A tryptophan on a loop of the target, with hydrophobic helix residues close by, marks the site where this nanobody sits. The target is a DUF3783 domain-containing protein from Coriobacteriales. All structures and outcomes here are model predictions, and none has been measured.

Target: MPCAVLWGLPSDGEKGASVRAILHDMGVVTRTVTPEHLGDTAGACARLAGFRPAPMPYTGPSPECEEFVLLCGLSDAQVDEYLEKSREAGCVVPHKALLTKINRTWPLNLLMKAVVEEHERLN

Starting nanobody: QVQLQESGGGLVQPGGSLRLSCAASGSIFSILAMGWYRQAPGKQREQVATIISKTFPNYADSVKGRFTISRDNAKNTVYLQMNSLKPEDTAVYYCNAALGFTIRGGDQSWGQGTQVTVSS

Modelled complex:
Amino acid sequence: MPCAVLWGLPSDGEKGASVRAILHDMGVVTRTVTPEHLGDTAGACARLAGFRPAPMPYTGPSPECEEFVLLCGLSDAQVDEYLEKSREAGCVVPHKALLTKINRTWPLNLLMKAVVEEHERLN
Amino acid sequence: QVQLQESGGGLVQPGGSLRLSCAASGSIFSILAMGWYRQAPGKQREQVATIISKTFPNYADSVKGRFTISRDNAKNTVYLQMNSLKPEDTAVYYCNAALGFTIRGGDQSWGQGTQVTVSS
């Protein structure tokens, strides 16, 4: 089942609600990450089978990015649709990634750090 | 366009040690993580160890305490020190470089693989 893991996008905020409305209309389940779970693997945050939450809460530094979207199990067409609709609605989240066989084993906070690093190099 | 060159595989007895090397060349400034994956016959390729953002190691549970990943940033080379080797560590070991995770540009590069055989 496709899902999106969301950081820094509270459901009671305008942007967080807009992002969720787009994803929900597309049949994509949303999952909100809280700070104590930033040390869970990306796969655990997406609730992939065989991935379990970290045994201890995250106590490291706050992520550099304020907002993050991890797209999991979407088809290429669905990814394109999300990108287009978020642009049209004015709720683009600059730091975003696809869940892959490589990054699903990474702690989410470190995946975010790598995405921020990549984004800074491209801009 | 990152090329990866692996070395250091071979045949070793149980309890022995090997050190794998992987040198990266090409567009090395685009590399966000490097690591080692392995594939035994009839099984899926699995993560062994990764250095994320050049400094943060991440290990599979099955190798924690026995394997150590390190990176020489001057040589753009990652190493996997494998100690206390067991027959179940027998596999082809592949170096991987993760080049991006953006929705439009996620990419990776793989080495050709090096065989590690742990056998009496």

Numbering is sequential along each chain, with no antibody scheme. Mutations always refer to the binder. Each candidate is built on, and compared with, the best design so far, called the template.

## Candidate 1

L32Y+T50V+I103L+R104M spans all three CDRs. Binder L32 lies against target E118, and T50 against target W106. Binder I103 fills a pocket of target L71, V79, L83, K96, A97 and L98, while R104 has no lasting contact.

Predicted binding under these mutations is severely impaired. The model cannot place the binder reliably, so no contacts point to a cause.

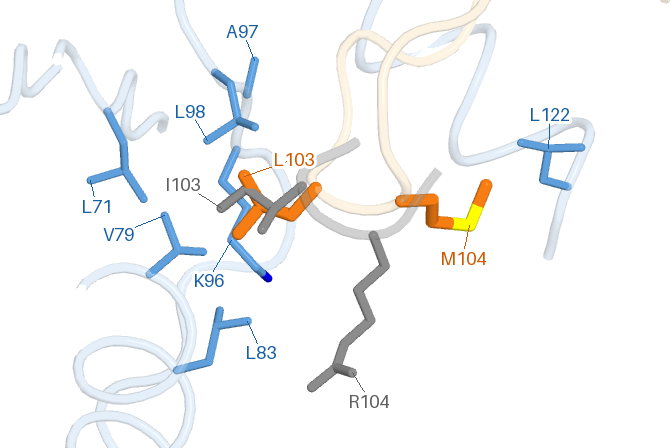
I103L+R104M near target L71, V79, L83 and L98, with old side chains in gray, new ones in orange and target residues in blue. In every panel, a dashed line is a polar contact in that particular model; the description keeps to bonds found in a majority of the models.

## Candidate 2

S53L replaces a CDR2 serine that hydrogen-bonds to target E117.

This binder is predicted to far outperform the template, and takes its place. L53 rests on target K113 and A114. Elsewhere, binder R104 gains a salt bridge to target D80, and binder Q47 loses its hydrogen bond to target T105. Covering the alanine and the lysine's aliphatic stem is probably worth more than a hydrogen bond that competes with water.

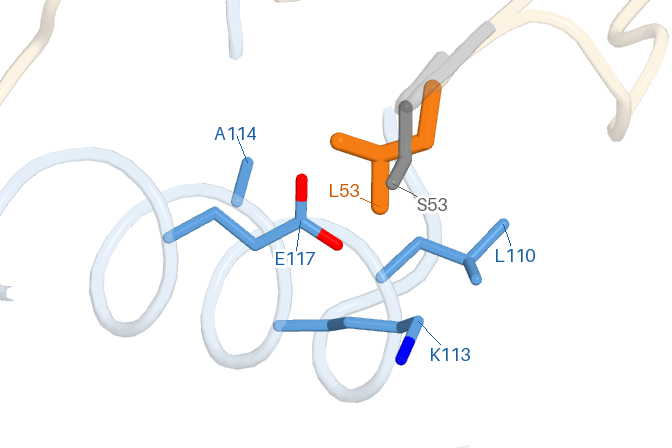
S53L beside target L110, K113, A114 and E117.

## Candidate 3

L53P changes the leucine now lying on target K113 and A114.

For modelled binding, the mutation is very harmful, and no dependable complex emerges. Proline has less reach, lacks a backbone NH and restricts the chain, so it may both uncover this patch and distort CDR2.

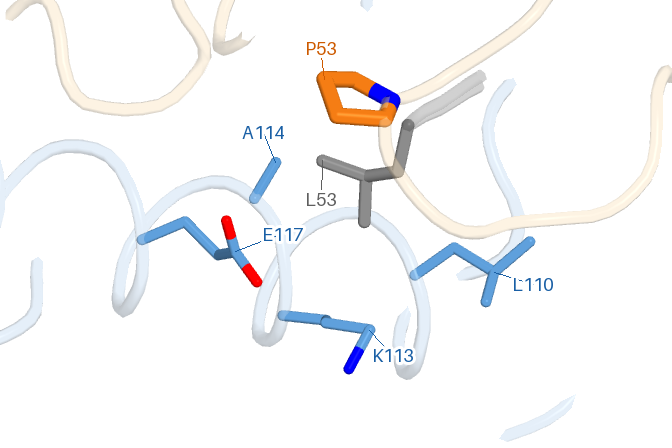
L53P beside target L110, K113, A114 and E117.

## Candidate 4

In S30H+A33L+F101G, the backbone of binder S30 bonds to target R121, and A33 touches target W106. Binder F101, in CDR3, nestles among target I102, N103, W106 and L111, with backbone hydrogen bonds to target L98 and E118.

The result is a much weaker predicted hit than the template, with no trustworthy pose. Glycine would empty the phenylalanine's niche and leucine may crowd the tryptophan, but neither effect is isolated.

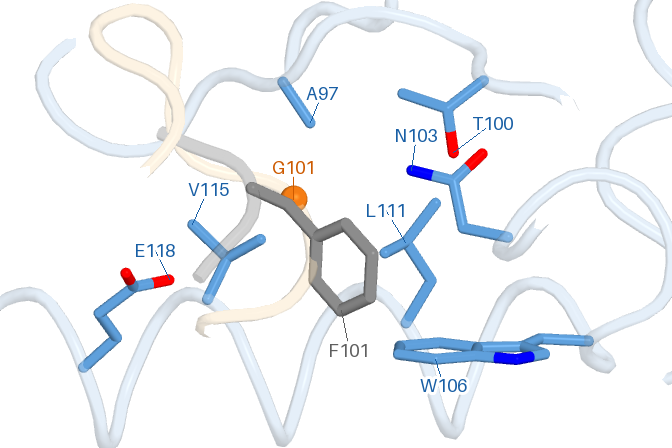
F101G among target N103, W106, L111, V115 and E118.

## Candidate 5

I31N+L99S+F101W+I103Y alters CDR1 and CDR3. Binder I31 grazes target R121, and L99 grazes target E118 and R121. F101 occupies its niche by target W106, while I103 holds no stable contact in this template.

Predicted binding is heavily impaired. Binder N31 and S99 stay marginal, and Y103 meets target L83 and K96, bonding to the latter's backbone. W101 touches target W106 and V115 and keeps the E118 bond, but loses target L98, I102, N103 and L111. The indole may be too large to seat properly, though the other mutations could contribute.

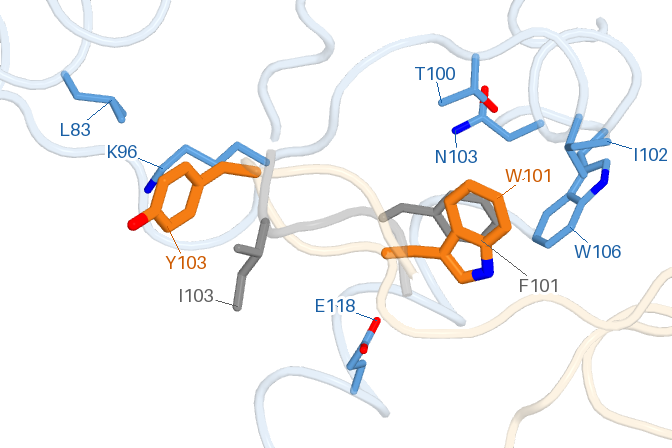
F101W+I103Y with target L83, K96, N103, W106 and E118.

## Candidate 6

F56D+F101D+G105D introduces three aspartates. Binder F56 covers target L110, F101 adjoins target W106 and L111, and G105 brushes target L98 and T100.

This candidate is expected to fall far short of the template, and its placement is uncertain. Carboxylates are costly to strip of water, so they probably suit these nonpolar surfaces poorly, especially near target E118.

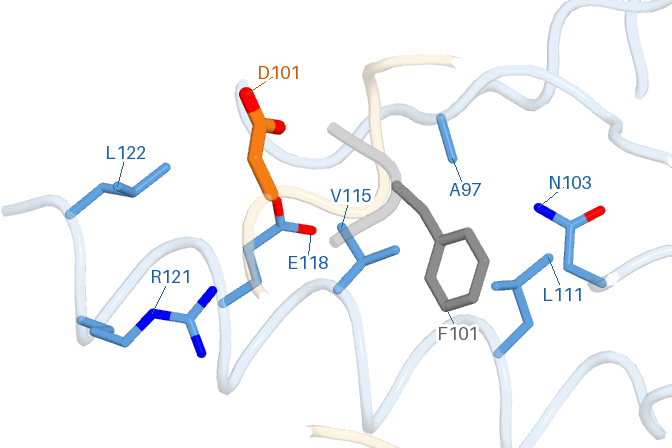
F101D, laid onto the earlier design's pose, near target L111, V115 and E118.

## Candidate 7

S30G+L32S+G100N+G105F changes two residues each in CDR1 and CDR3. Binder S30 bonds through its backbone to target R121, and L32 lies on target E118. G100 only skims target E118, and G105 target L98 and T100.

The set is strongly detrimental to predicted binding. Binder G30 and S32 merely graze target R121, N100 stays marginal, and F105 finds no regular partner. Binder F101 also loses target I102. CDR1 plausibly gives up its hold on the helix with nothing gained in return.

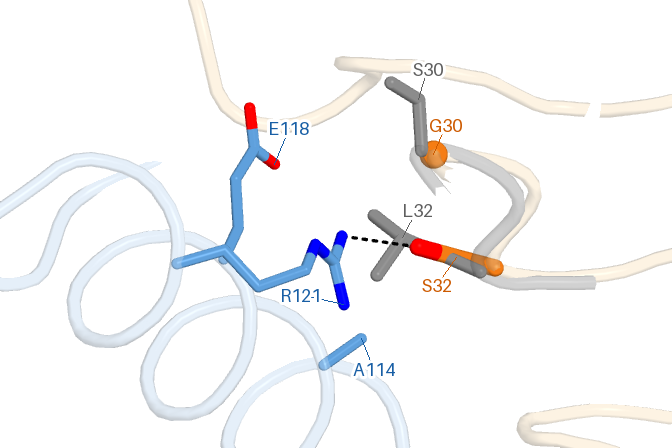
L32S+S30G near target A114, E118 and R121.

## Candidate 8

A33R+I52W+T102R enlarges three side chains. Binder A33 and I52 flank target W106, with I52 also reaching target L110. Binder T102 leans on target E118 and hydrogen-bonds to it, partly through its backbone.

This is a far weaker hit than the template in the prediction, which settles on no reliable arrangement. Crowding around the target tryptophan is a plausible cause, but the mutations cannot be judged separately.

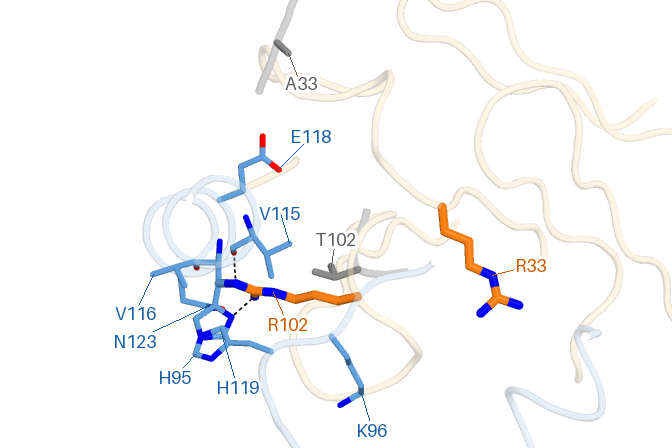
T102R+A33R, with target V115, E118 and H119 drawn.

## Candidate 9

I103V shortens a CDR3 residue that has no persistent contact in the template.

Predicted binding is preserved, and the template stays. V103 touches target L83, K96, A97 and L98, while binder R104 loses its salt bridge to target D80. The gain and loss may cancel.

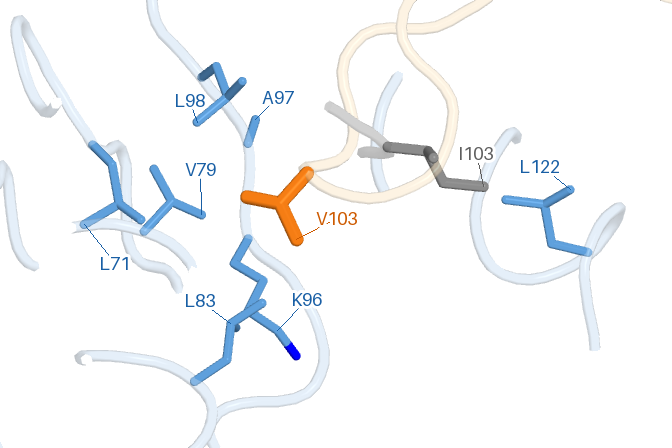
I103V by target L83, K96, A97 and L98.

## Candidate 10

In T50A+L53I+G100V+F101L, binder T50 lightly touches target W106, and G100 target E118. L53 covers target K113 and A114, and F101 sits among target I102, N103, W106 and L111.

This binder is modelled to underperform the template by a wide margin. A50 loses contact, I53 covers target K113, A114 and E117, and V100 meets target E118. L101 touches target W106 and A114 and keeps the E118 bond, while binder Q47 regains its bond to target T105. These contacts do not clearly explain so large a drop.

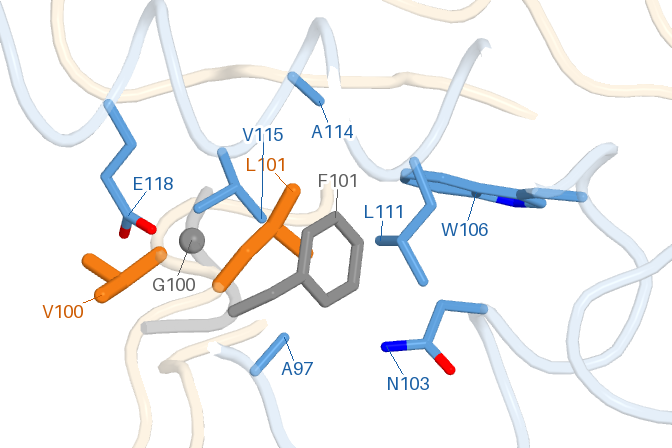
F101L+G100V near target W106, A114 and E118.

## Candidate 11

F56Y adds a hydroxyl to the CDR2 ring resting on target L110.

For predicted binding, the mutation is inconsequential, and it is not kept. Y56 touches target L110 and K113, and binder L53 extends to target E117. The ring probably does the same job in either form.

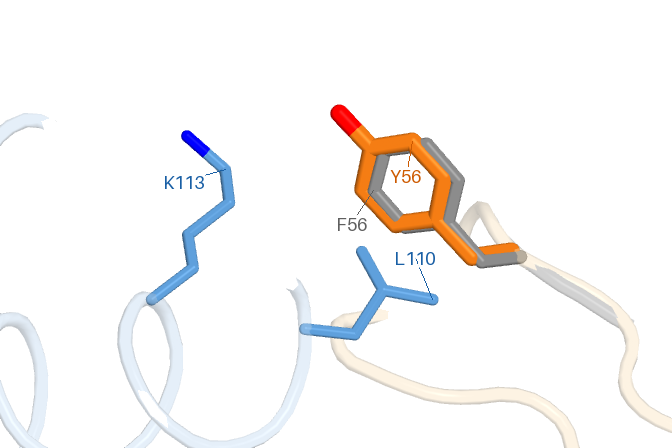
F56Y beside target L110 and K113.

## Candidate 12

F101L alone replaces the ring that contacts target I102, N103, W106 and L111.

The outcome is a predicted hit comparable to the template, which remains in place. L101 contacts target W106, L111, A114 and V115 and keeps the backbone bond to target E118, though not that to L98. Binder L53 again reaches target E117. The niche apparently needs hydrophobic bulk but no aromatic ring, and F101L by itself does not account for candidate 10.

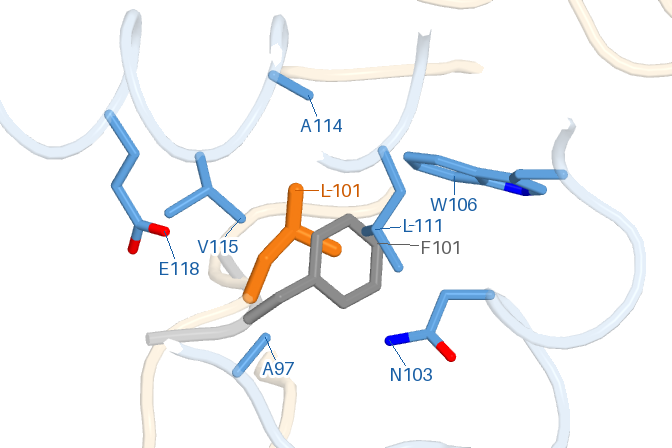
F101L among target W106, L111, A114 and V115.

## Candidate 13

N58W+L99W+R104Y+G105F adds four aromatic residues. Binder N58 bonds to the backbone of target T105, and R104 pairs with target D80. L99 skims target E118 and R121, and G105 target L98 and T100.

Computed binding is sharply impaired, with no well-defined complex. The D80 salt bridge is no longer possible, and so much bulk may not fit, but the individual effects are unknown.

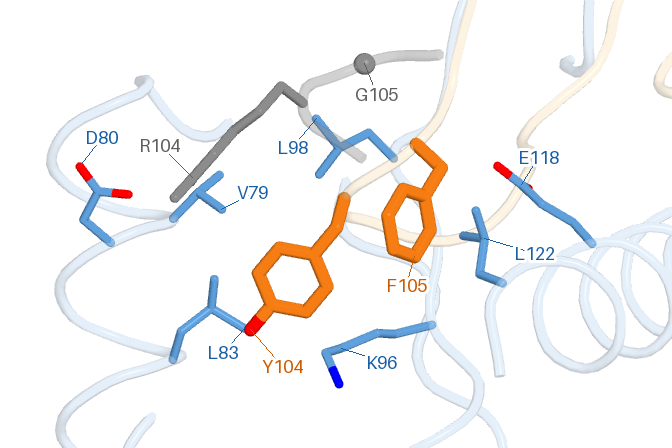
R104Y+G105F, laid onto the earlier design's pose, near target D80, L83 and L98.

## Candidate 14

F101L+T102R+Q108S lies entirely in CDR3. Binder F101 fills the niche by target W106, T102 hydrogen-bonds to target E118, and Q108 rests on target I102.

This binder is predicted to outperform the template, and replaces it. L101 sits as in candidate 12, and S108 only brushes target I102. R102 keeps the backbone bond to target E118 and stretches along target E118, H119 and L122. Binder I103 occupies its pocket and bonds to the backbone of target K96, and binder L53 reaches target E117.

Since F101L alone is neutral, the arginine's reach along an acidic helix is a likely source of the gain, though Q108S may contribute. Candidate 8 therefore probably suffers from A33R or I52W.

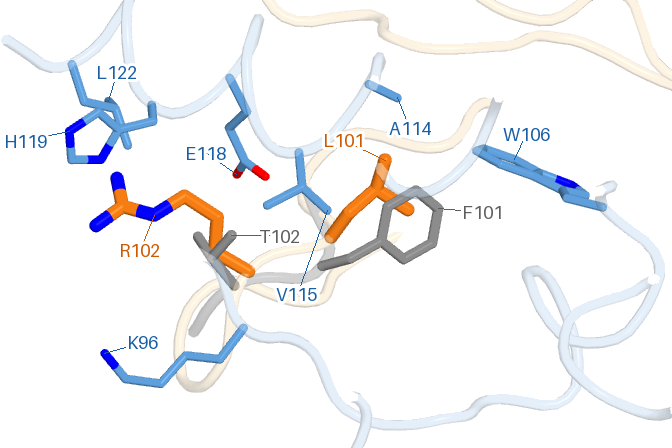
F101L+T102R with target W106, V115, E118, H119 and L122.

## Candidate 15

I103Y replaces the isoleucine now held by target L71, L83, K96, A97 and L98.

The mutation makes little difference to predicted binding, and the template is unchanged. Y103 touches target V79, L83 and K96, without the backbone bond. The pocket seems to accept varied hydrophobic shapes, which points to the other mutations in candidate 5.

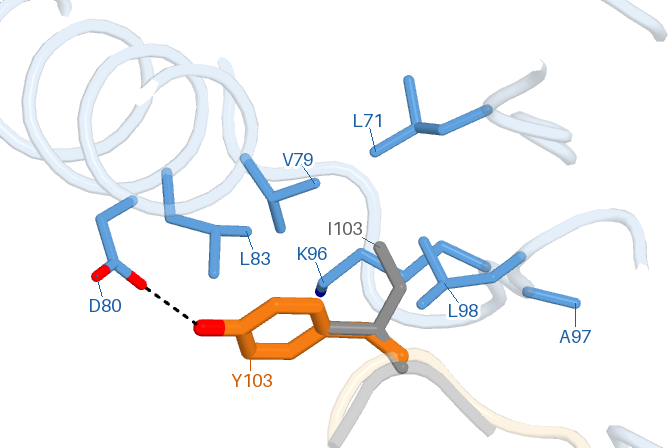
I103Y by target V79, L83 and K96.

## Candidate 16

In F56Y+N58I+G100S+G106P, binder F56 lies on target L110 and K113, and N58 bonds to the backbone of target T105. Binder G100 grazes target E118, and G106 has no consistent partner.

This is a stronger predicted hit than the template, and all four mutations are kept. Y56 holds the same contacts, I58 lies on target W106 and P107, S100 hydrogen-bonds to target E118, and P106 rests on target L98 and T100. Binder I103 adds target V79, and binder R104 meets target L83 but nears the like-charged target R87. Binder T50 leaves target W106, and R102 and I103 lose their backbone bonds.

F56Y was neutral earlier, so the gain probably comes from some mix of nonpolar coverage, the serine's bond and a stiffer CDR3.

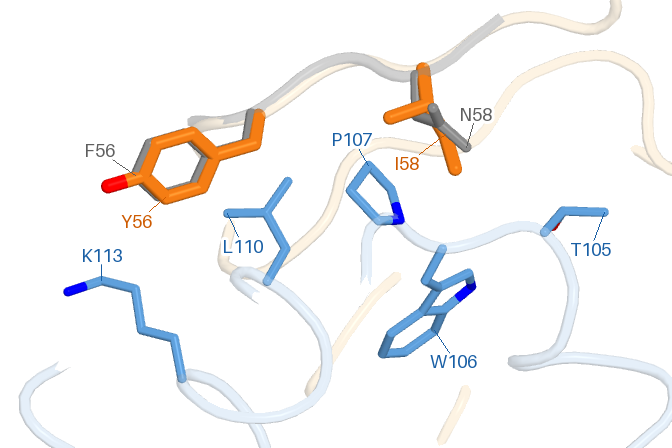
N58I+F56Y near target T105, W106, P107, L110 and K113.

## What the target wants

The best design is candidate 16, predicted with a confident interface to bind far better than the start. It carries S53L+F56Y+N58I+G100S+F101L+T102R+G106P+Q108S.

Final nanobody: QVQLQESGGGLVQPGGSLRLSCAASGSIFSILAMGWYRQAPGKQREQVATIILKTYPIYADSVKGRFTISRDNAKNTVYLQMNSLKPEDTAVYYCNAALSLRIRGPDSSWGQGTQVTVSS

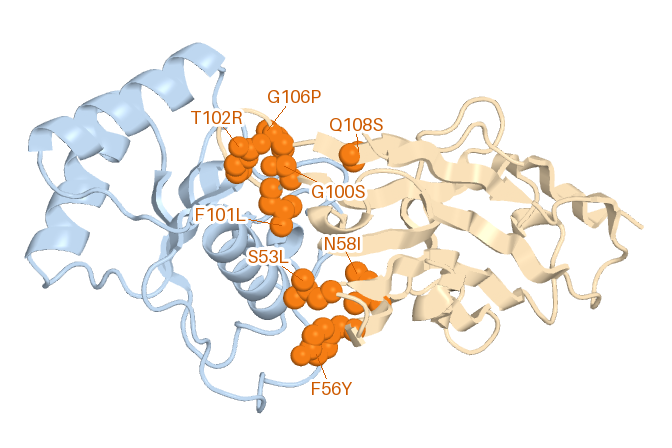
The final complex, with the target in pale blue, the binder in pale orange and side chains that differ from the start as orange spheres.

The predictions favor a close nonpolar fit around target W106, made by binder A33, I52, I58, A98 and leucine or phenylalanine at 101. Leucine at binder 53, over target K113 and A114, is the clearest single gain. Binder 56 accepts phenylalanine or tyrosine over target L110. Binder 103 accepts isoleucine, valine or tyrosine in the pocket by target L83, and proline at 106 covers nearby target L98.

The favored polar contacts center on target E118, which takes a hydrogen bond from binder S100, another from the backbone at 101 and a salt bridge from R102. Binder R104 pairs with target D80, and the CDR1 backbone holds target R121.

The predictions argue against proline at binder 53. On weaker evidence, since these appear only in combinations, they also disfavor glycine, aspartate or tryptophan at 101, bulky replacements at 33 and 52, phenylalanine at 105, and acidic side chains over the target's hydrophobic patches.